# Shaping a nanobody against a post-transcriptional regulator from Vagococcus carniphilus

A largely helical surface that mixes aromatic, amide and acidic side chains poses a chemical problem: a binder must cover its nonpolar parts without stranding polar groups away from water. The site considered here lay on a post-transcriptional regulator from Vagococcus carniphilus, possibly a single domain of that protein. All structures and binding changes described were computational predictions, not observations.

Target sequence: MTKISRTKRWLLKSVVKDWLNNLASNGYQGVTENDVWEYLCEYRWKKSSPETIALIKEDIEKMTPNEFFDYQQMKAMMTNDCQNIDDLM

Starting nanobody sequence: EVQLVESGGGLVQPGGSLRLSCVGSGRYFGVAVLGWYRQAPGQEPEFLARIFVGGGTKYADSVKGRFTISRDLAKSTVYLQMDYLKPEDTAVYYCNAKVGFRNINAWGQGTQVTVSS

In silico complex, binder last:
Amino acid sequence: MTKISRTKRWLLKSVVKDWLNNLASNGYQGVTENDVWEYLCEYRWKKSSPETIALIKEDIEKMTPNEFFDYQQMKAMMTNDCQNIDDLM
Amino acid sequence: EVQLVESGGGLVQPGGSLRLSCVGSGRYFGVAVLGWYRQAPGQEPEFLARIFVGGGTKYADSVKGRFTISRDLAKSTVYLQMDYLKPEDTAVYYCNAKVGFRNINAWGQGTQVTVSS
């Protein structure tokens, strides 16, 4: 799990907001900046993040909606597939 | 943050068709993995169909070719078209929405489907 400093998150706020605006324009509303940071830190950059602000910006800008939603769907299915019968109800 | 309300259940004859609707509210409906399940009296709940955020689908073997899941994101609605209904399809049908990055697992109240002559 990679941790990104509060300062870096602040500096990259507009990049994440732009990415989210594009996602919303494609009909996928409701995703927050914190959701994106969770994905980045817990999955995409699990082993390590890019070393500089410029490289982080480039990586976020090339991130696709499919990559983001593949992670979300994997998490959702792990909960469903491993749960007892009460979780289906 | 997701609430679901099923409708469209009722009494139908064997061989008939029925379309279930599930209207979602809340901001995460459009990014949820949506599904349909059913439970008959004295039986364990059964997965029927799932539609992923990107539009891909999965079906249980028991309903493949007879049931079709679809959605209308503009109306925040997921559908289950059920064709060639059999008495063994009689059950309460439930809509489900899962959002993994939020640990959201929302269920509707259920709608009764009865297939009987």
């Amino acid at each position: 799990m990679t941790k990104i400093s509060r300062t870096k998150r602040w500096l990259l706020k507009s990049v994440v907001k732009d990415w989210l605006n594009n996602l919303a324009s494609n009909g996928y509303q409701g995703v927050t900046e914190n959701d994106v940071w969770e994905y980045l830190c817990e999955y995409r950059w699990k082993k390590s993040s890019p070393e500089t602000i410029a490289l982080i910006k480039e990586d976020i800008e090339k991130m696709t909606p499919n990559e983001f939603f593949d992670y979300q769907q994997m998490k959702a299915m792990m909960t469903n597939d491993c749960q007892n019968i009460d979780d289906l109800m | 943050e997701v609430q679901l309300v099923e409708s469209g259940g009722g009494l139908v004859q064997p061989g008939g068709s029925l379309r279930l609707s599930c209207v979602g509210s809340g901001r995460y409906f459009g990014v949820a993995v949506l599904g349909w399940y059913r439970q008959a009296p004295g039986q364990e709940p059964e997965f029927l169909a799932r539609i992923f955020v990107g539009g891909g689908t999965k079906y249980a073997d028991s309903v493949k070719g007879r049931f079709t899941i679809s959605r209308d994101l503009a109306k925040s609605t997921v559908y289950l078209q059920m064709d060639y209904l059999k008495p063994e399809d009689t059950a309460v049908y439930y809509c489900n929405a899962k959002v993994g990055f939020r640990n959201i697992n929302a269920w509707g109240q259920g709608t009764q489907v009865t297939v009987s002559s």

Residues were numbered sequentially along each chain, not by an antibody scheme. Each variant carried swaps in the binder and was compared with the best design so far, called the template. The first template could not be placed reliably on the target.

## 1. K98S+G100D+F101M

The K98S+G100D+F101M variant was built from the starting design and was predicted to be the weaker binder. These CDR3 swaps removed a positive charge, added a negative one and replaced an aromatic ring. Neither design had a dependable pose, so contacts could not explain the decline, and the swaps were dropped.

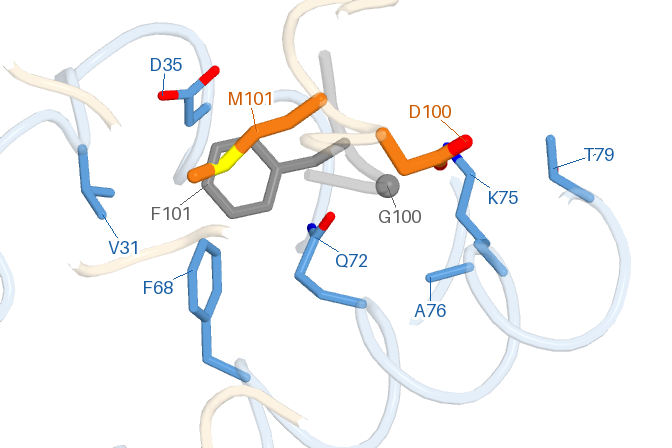
F101M and G100D near target F68, Q72 and K75, with old side chains gray, new ones orange and target residues blue. Each close-up shows one of several predicted models, with close polar atoms joined by dashes; the text counts only contacts that most of the models share.

## 2. V33I

For V33I, in CDR1, predicted binding improved. A defined pose emerged, with the isoleucine against target Q72, Q73 and M77. Its extra carbon plausibly improved the fit to the methionine and the nonpolar stems of the glutamines. This variant became the template.

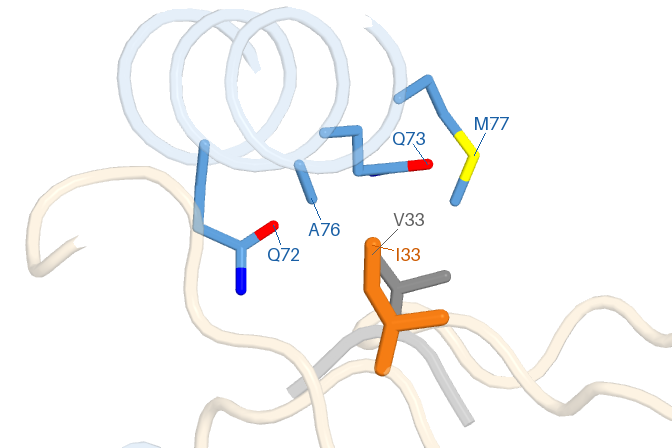
V33I with target Q72, Q73, A76 and M77.

## 3. Y28L+A32V

Y28L+A32V on the target: a large predicted impairment. Binder Y28 had rested on target G30 and D35 and hydrogen-bonded to D35, while binder A32 only grazed target Q72. The variant had no reliable pose. Either the missing phenol or added bulk at position 32 could have been responsible.

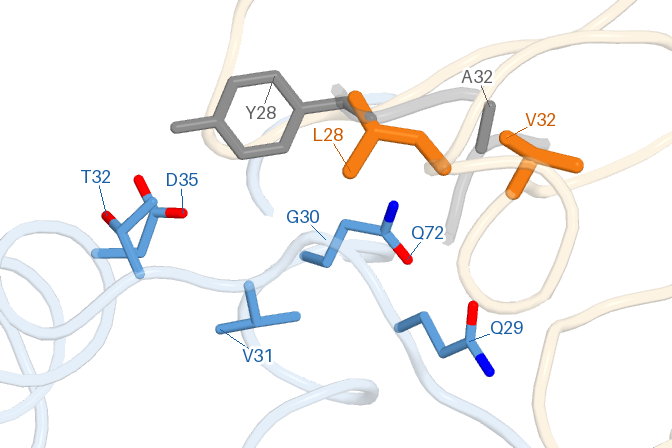
Y28L and A32V near target G30, D35 and Q72.

## 4. N105T

Carrying N105T, the binder was expected to attach far less firmly. This CDR3 asparagine had made no persistent target contact, yet the pose became uncertain without it. The contacts left the loss unexplained.

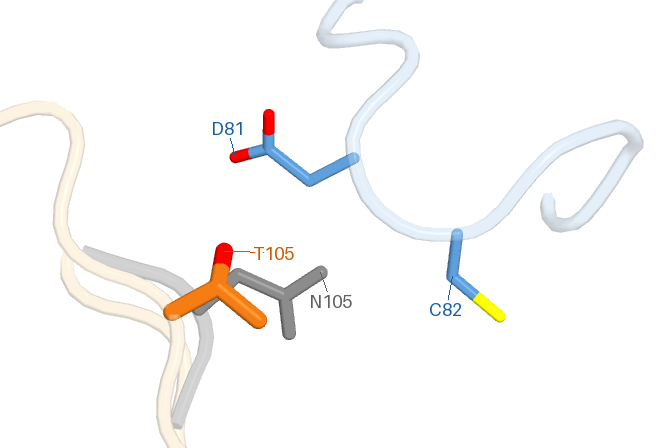
N105T laid onto the template's pose, with target D81 and C82.

## 5. V31N

When V31N was evaluated, the result was a far looser predicted binder than the template. Binder V31 had nestled against target Y28, V31 and F69, its backbone hydrogen-bonded to target Q72. With asparagine, no dependable pose remained. A polar amide probably suited this hydrophobic patch poorly.

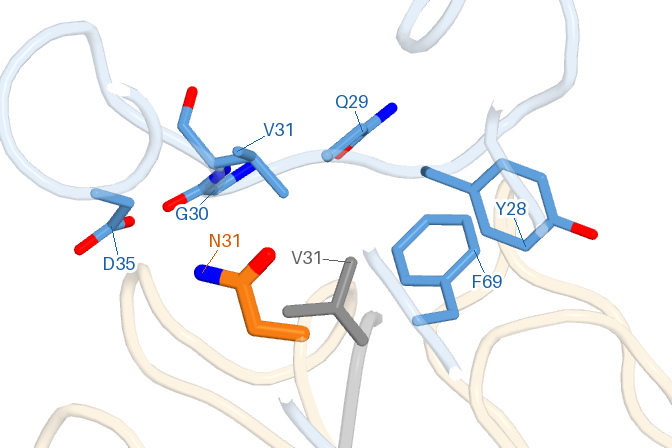
V31N with target Y28, V31 and F69.

## 6. V31I

The V31I variant, built from the same template, was predicted to be the weaker binder, though it fell less far than V31N. Isoleucine preserved the nonpolar character, but the pose again became unreliable. The space among target Y28, V31 and F69 apparently selected for size as well as hydrophobicity.

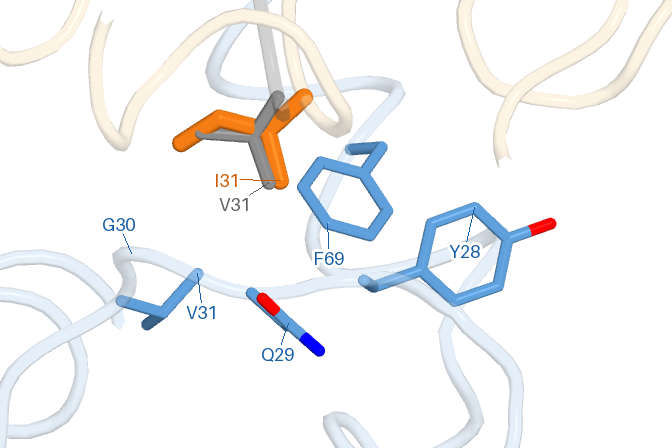
V31I beside target Y28, V31 and F69.

## 7. Y28N

For Y28N, modelled binding worsened sharply. No trustworthy pose replaced the one in which the tyrosine met target G30 and D35. Asparagine can donate hydrogen bonds, so the loss suggested that this template also needed the ring's reach or surface.

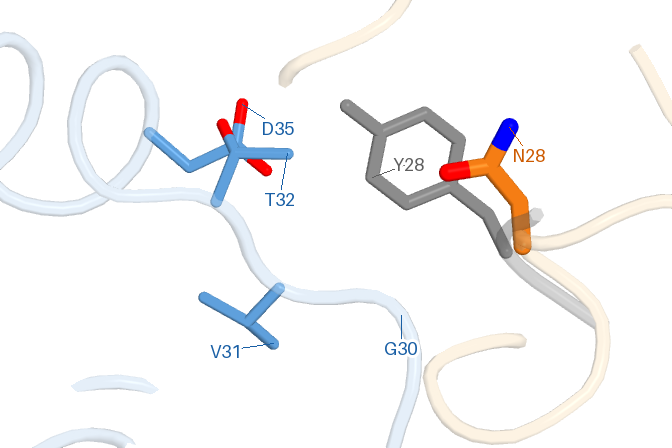
Y28N with target G30, V31, T32 and D35.

## 8. V99Y

V99Y on the target: a large predicted improvement. The CDR3 valine had only brushed target Q72, whereas tyrosine lay against Q72 and D35 and hydrogen-bonded to D35.

The pose also shifted. Binder V53 gained packing and a backbone hydrogen bond with target Q73, and binder F101 reached target E38, while binder Y28 released target D35 and binder R27 left target G30. The gain may therefore have reflected the whole rearrangement. V99Y was carried forward.

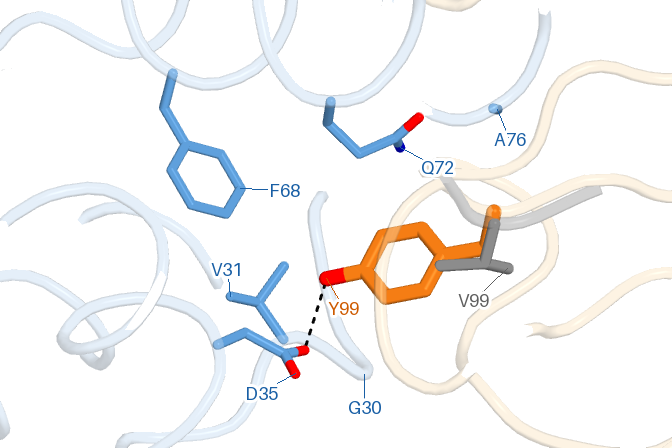
V99Y with target D35, F68 and Q72.

## 9. G30N+G54L

Carrying G30N+G54L, the binder was expected to attach more firmly. In CDR1, a glycine that had skimmed target Y28 became an asparagine hydrogen-bonded to the backbone of target G27. In CDR2, leucine covered target Y28, P65, N66 and F69, a largely nonpolar surface that glycine had left unused.

Binder R27 also engaged target G30 and T32, while binder R102 lost its bond to the target G30 backbone. Both swaps entered the template, their separate contributions unresolved.

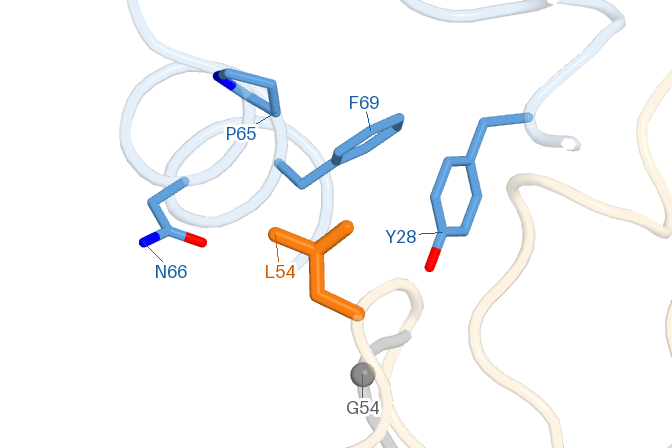
G54L with target Y28, P65, N66 and F69.

## 10. R102G

On evaluation, R102G gave about as tight a predicted binder as the template. The CDR3 arginine had made only glancing contact with target D35, glycine made no lasting contact, and binder F101 picked up target K75. A positive charge merely near an acid evidently contributed little. The template was kept.

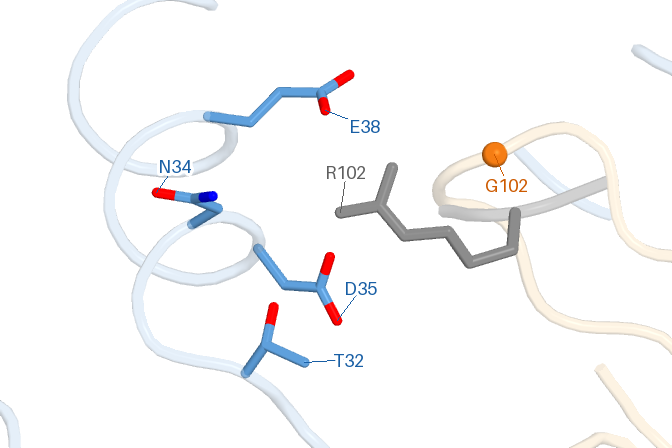
R102G near target T32, N34, D35 and E38.

## 11. F52L+L54T

The F52L+L54T variant was predicted to bind more weakly than the template. Leucine at binder position 52 still met target Q73, but threonine at 54 retained only target N66, giving up Y28, P65 and F69. Lost hydrophobic cover was the likelier cause, although neither swap was isolated. A new hydrogen bond from binder R102 to target T32 did not compensate.

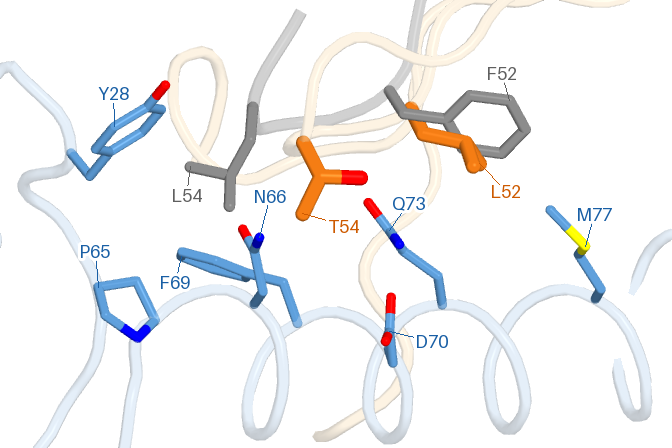
L54T and F52L with target Y28, P65, N66, F69 and Q73.

## 12. L54A+F101Y

For L54A+F101Y, computed binding worsened. Alanine no longer held the target patch around F69. Tyrosine kept the phenylalanine's contacts with target D35, E38, Y39, F68, Y71 and Q72 and added a hydrogen bond to the F68 backbone.

Binder K98 gained a salt bridge with target D81, but binder R27 and V53 lost hydrogen bonds. The recurring decline implicated shortening binder L54, without clearing F101Y.

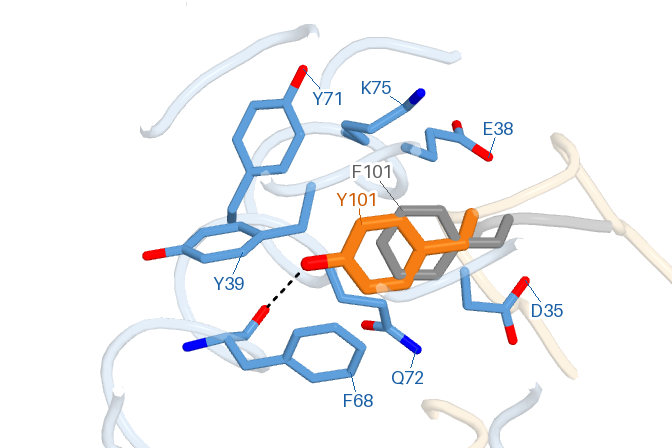
F101Y with target D35, E38, Y39, F68, Y71 and Q72.

## 13. Y99A

Y99A on the target: probably a wash, by prediction. Alanine gave up target D35 and Q72 and only grazed A76, but binder Y28 reclaimed D35, perhaps offsetting this and losses at binder V31 and F101.

The tyrosine was thus dispensable here. Its earlier benefit may have come partly from removing valine, or the swaps added since may have steadied the pose. Y99 stayed in the template.

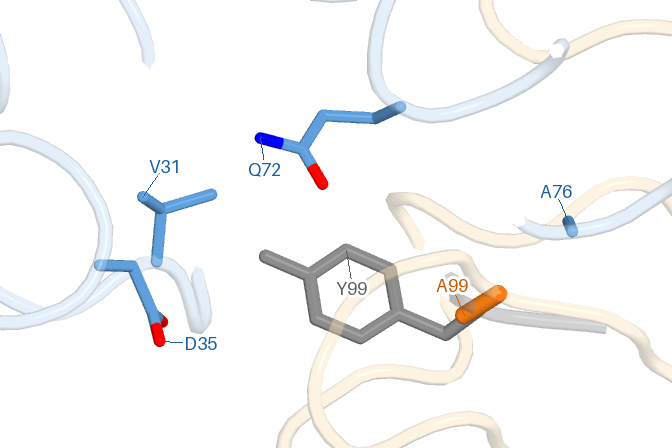
Y99A with target D35, Q72 and A76.

## 14. F52I

Carrying F52I, the binder was expected to attach with about equal firmness. Isoleucine met target Q73 as phenylalanine had, although binder I33 and R50 left target M77 and binder V53 lost its backbone bond to Q73. An aromatic ring seemed unnecessary here, which strengthened the suspicion that L54T had caused the decline in variant 11. The template was unchanged.

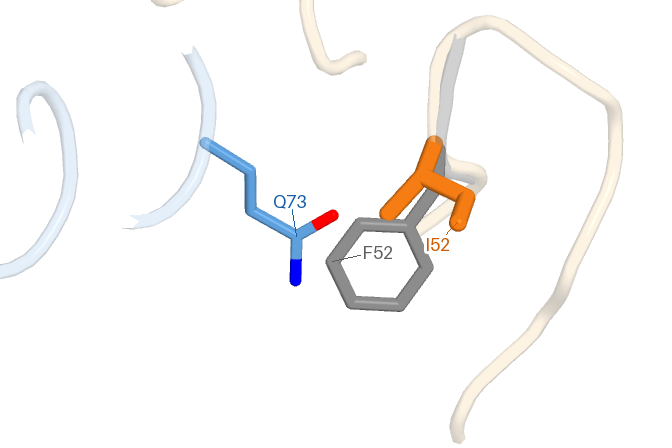
F52I beside target Q73.

## 15. V31Y

When V31Y was evaluated, the result was a far looser predicted binder. Tyrosine kept most of valine's contacts and hydrogen-bonded to the target G30 backbone, but lost target Y28. Binder R27 also let go of target G30 and T32. The large ring probably crowded a space suited to valine and displaced its CDR1 neighbour.

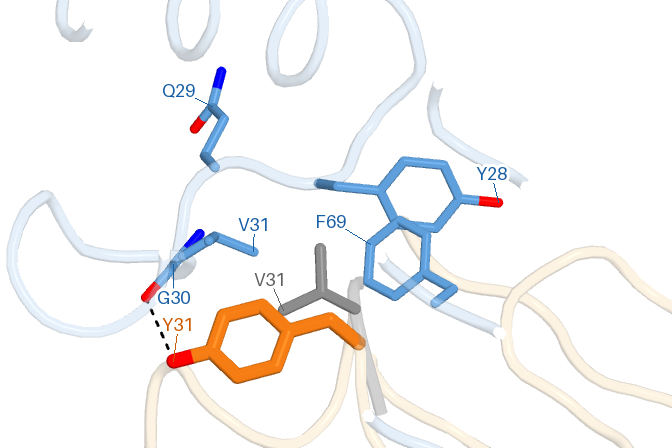
V31Y with target Y28, G30, V31 and F69.

## 16. F101D

The F101D variant was predicted to be weaker than the template. Aspartate formed a salt bridge with target K75 but sat near the like charge of target E38, and it surrendered the ring's broad packing, including that against target Y39, F68 and Y71. Binder Y28 regained target D35, while binder V31 lost its bond to target Q72. One ion pair apparently could not offset repulsion and lost nonpolar contact.

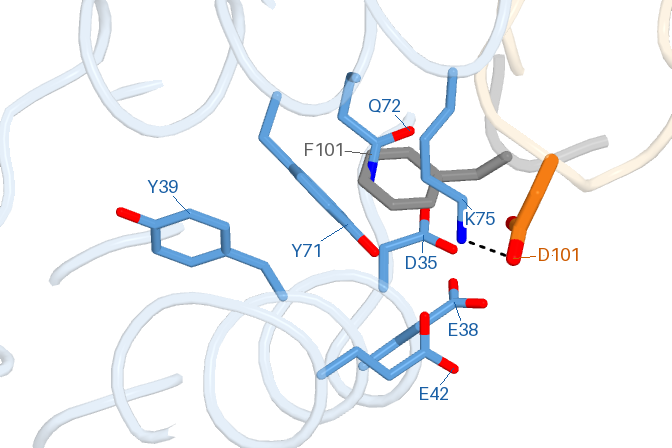
F101D with target E38, Y39, Y71 and K75.

## 17. L34I+K58D+F101L

For L34I+K58D+F101L, predicted binding improved. Binder positions 34 and 58 had no persistent target contact before or after, and leucine at 101 kept all of phenylalanine's partners except target Y39. Binder Y28 hydrogen-bonded to target D35 again, and framework L73 and Y94 reached target G27 and L88, respectively, while binder L54 lost target P65. No single swap could be credited, and all were retained.

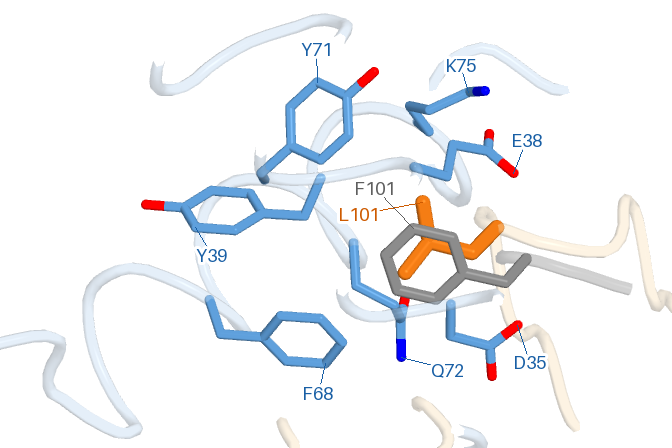
F101L with target D35, E38, F68, Y71 and Q72.

## The final design and what the site favored

The best design overall combined G30N+V33I+L34I+G54L+K58D+V99Y+F101L. It was predicted to bind far better than the starting nanobody, with a confidently modelled interface.

Final sequence: EVQLVESGGGLVQPGGSLRLSCVGSGRYFNVAIIGWYRQAPGQEPEFLARIFVLGGTDYADSVKGRFTISRDLAKSTVYLQMDYLKPEDTAVYYCNAKYGLRNINAWGQGTQVTVSS

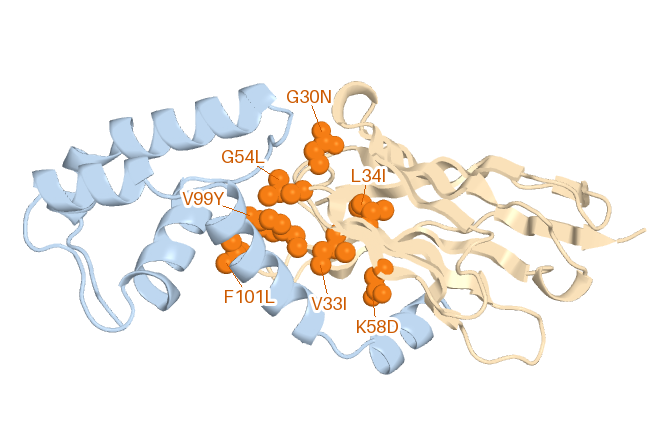
The final complex, with the target pale blue, the binder pale orange and side chains differing from the start as orange spheres.

The predictions favored nonpolar side chains of well-matched size on the binder: valine at 31 against target Y28, V31 and F69, isoleucine at 33 against target Q73 and M77, leucine at 54 over target Y28 and F69, and leucine or phenylalanine at 101 beside target F68 and Y71. Binder position 52 accepted either phenylalanine or isoleucine.

Polar contacts surrounded this core. Binder Y28 and Y99 both hydrogen-bonded to target D35, binder R27 and N30 held the target's G27–G30 loop, and the binder backbone engaged target Q72 and Q73. Binder K98 paired with target D81, and binder R102 with target D35 and E38, although R102, like Y99, had been replaceable in an earlier template. Binder N105 and framework W107 met target N84, with W107 also covering target I85 and L88.

The predictions favored keeping binder Y28 and N105, and avoiding a larger or more polar residue at 31, an acid at 101 and, less certainly, a short side chain at 54. Above all, they disfavored trading a well-fitted hydrophobic contact for an isolated hydrogen bond or salt bridge.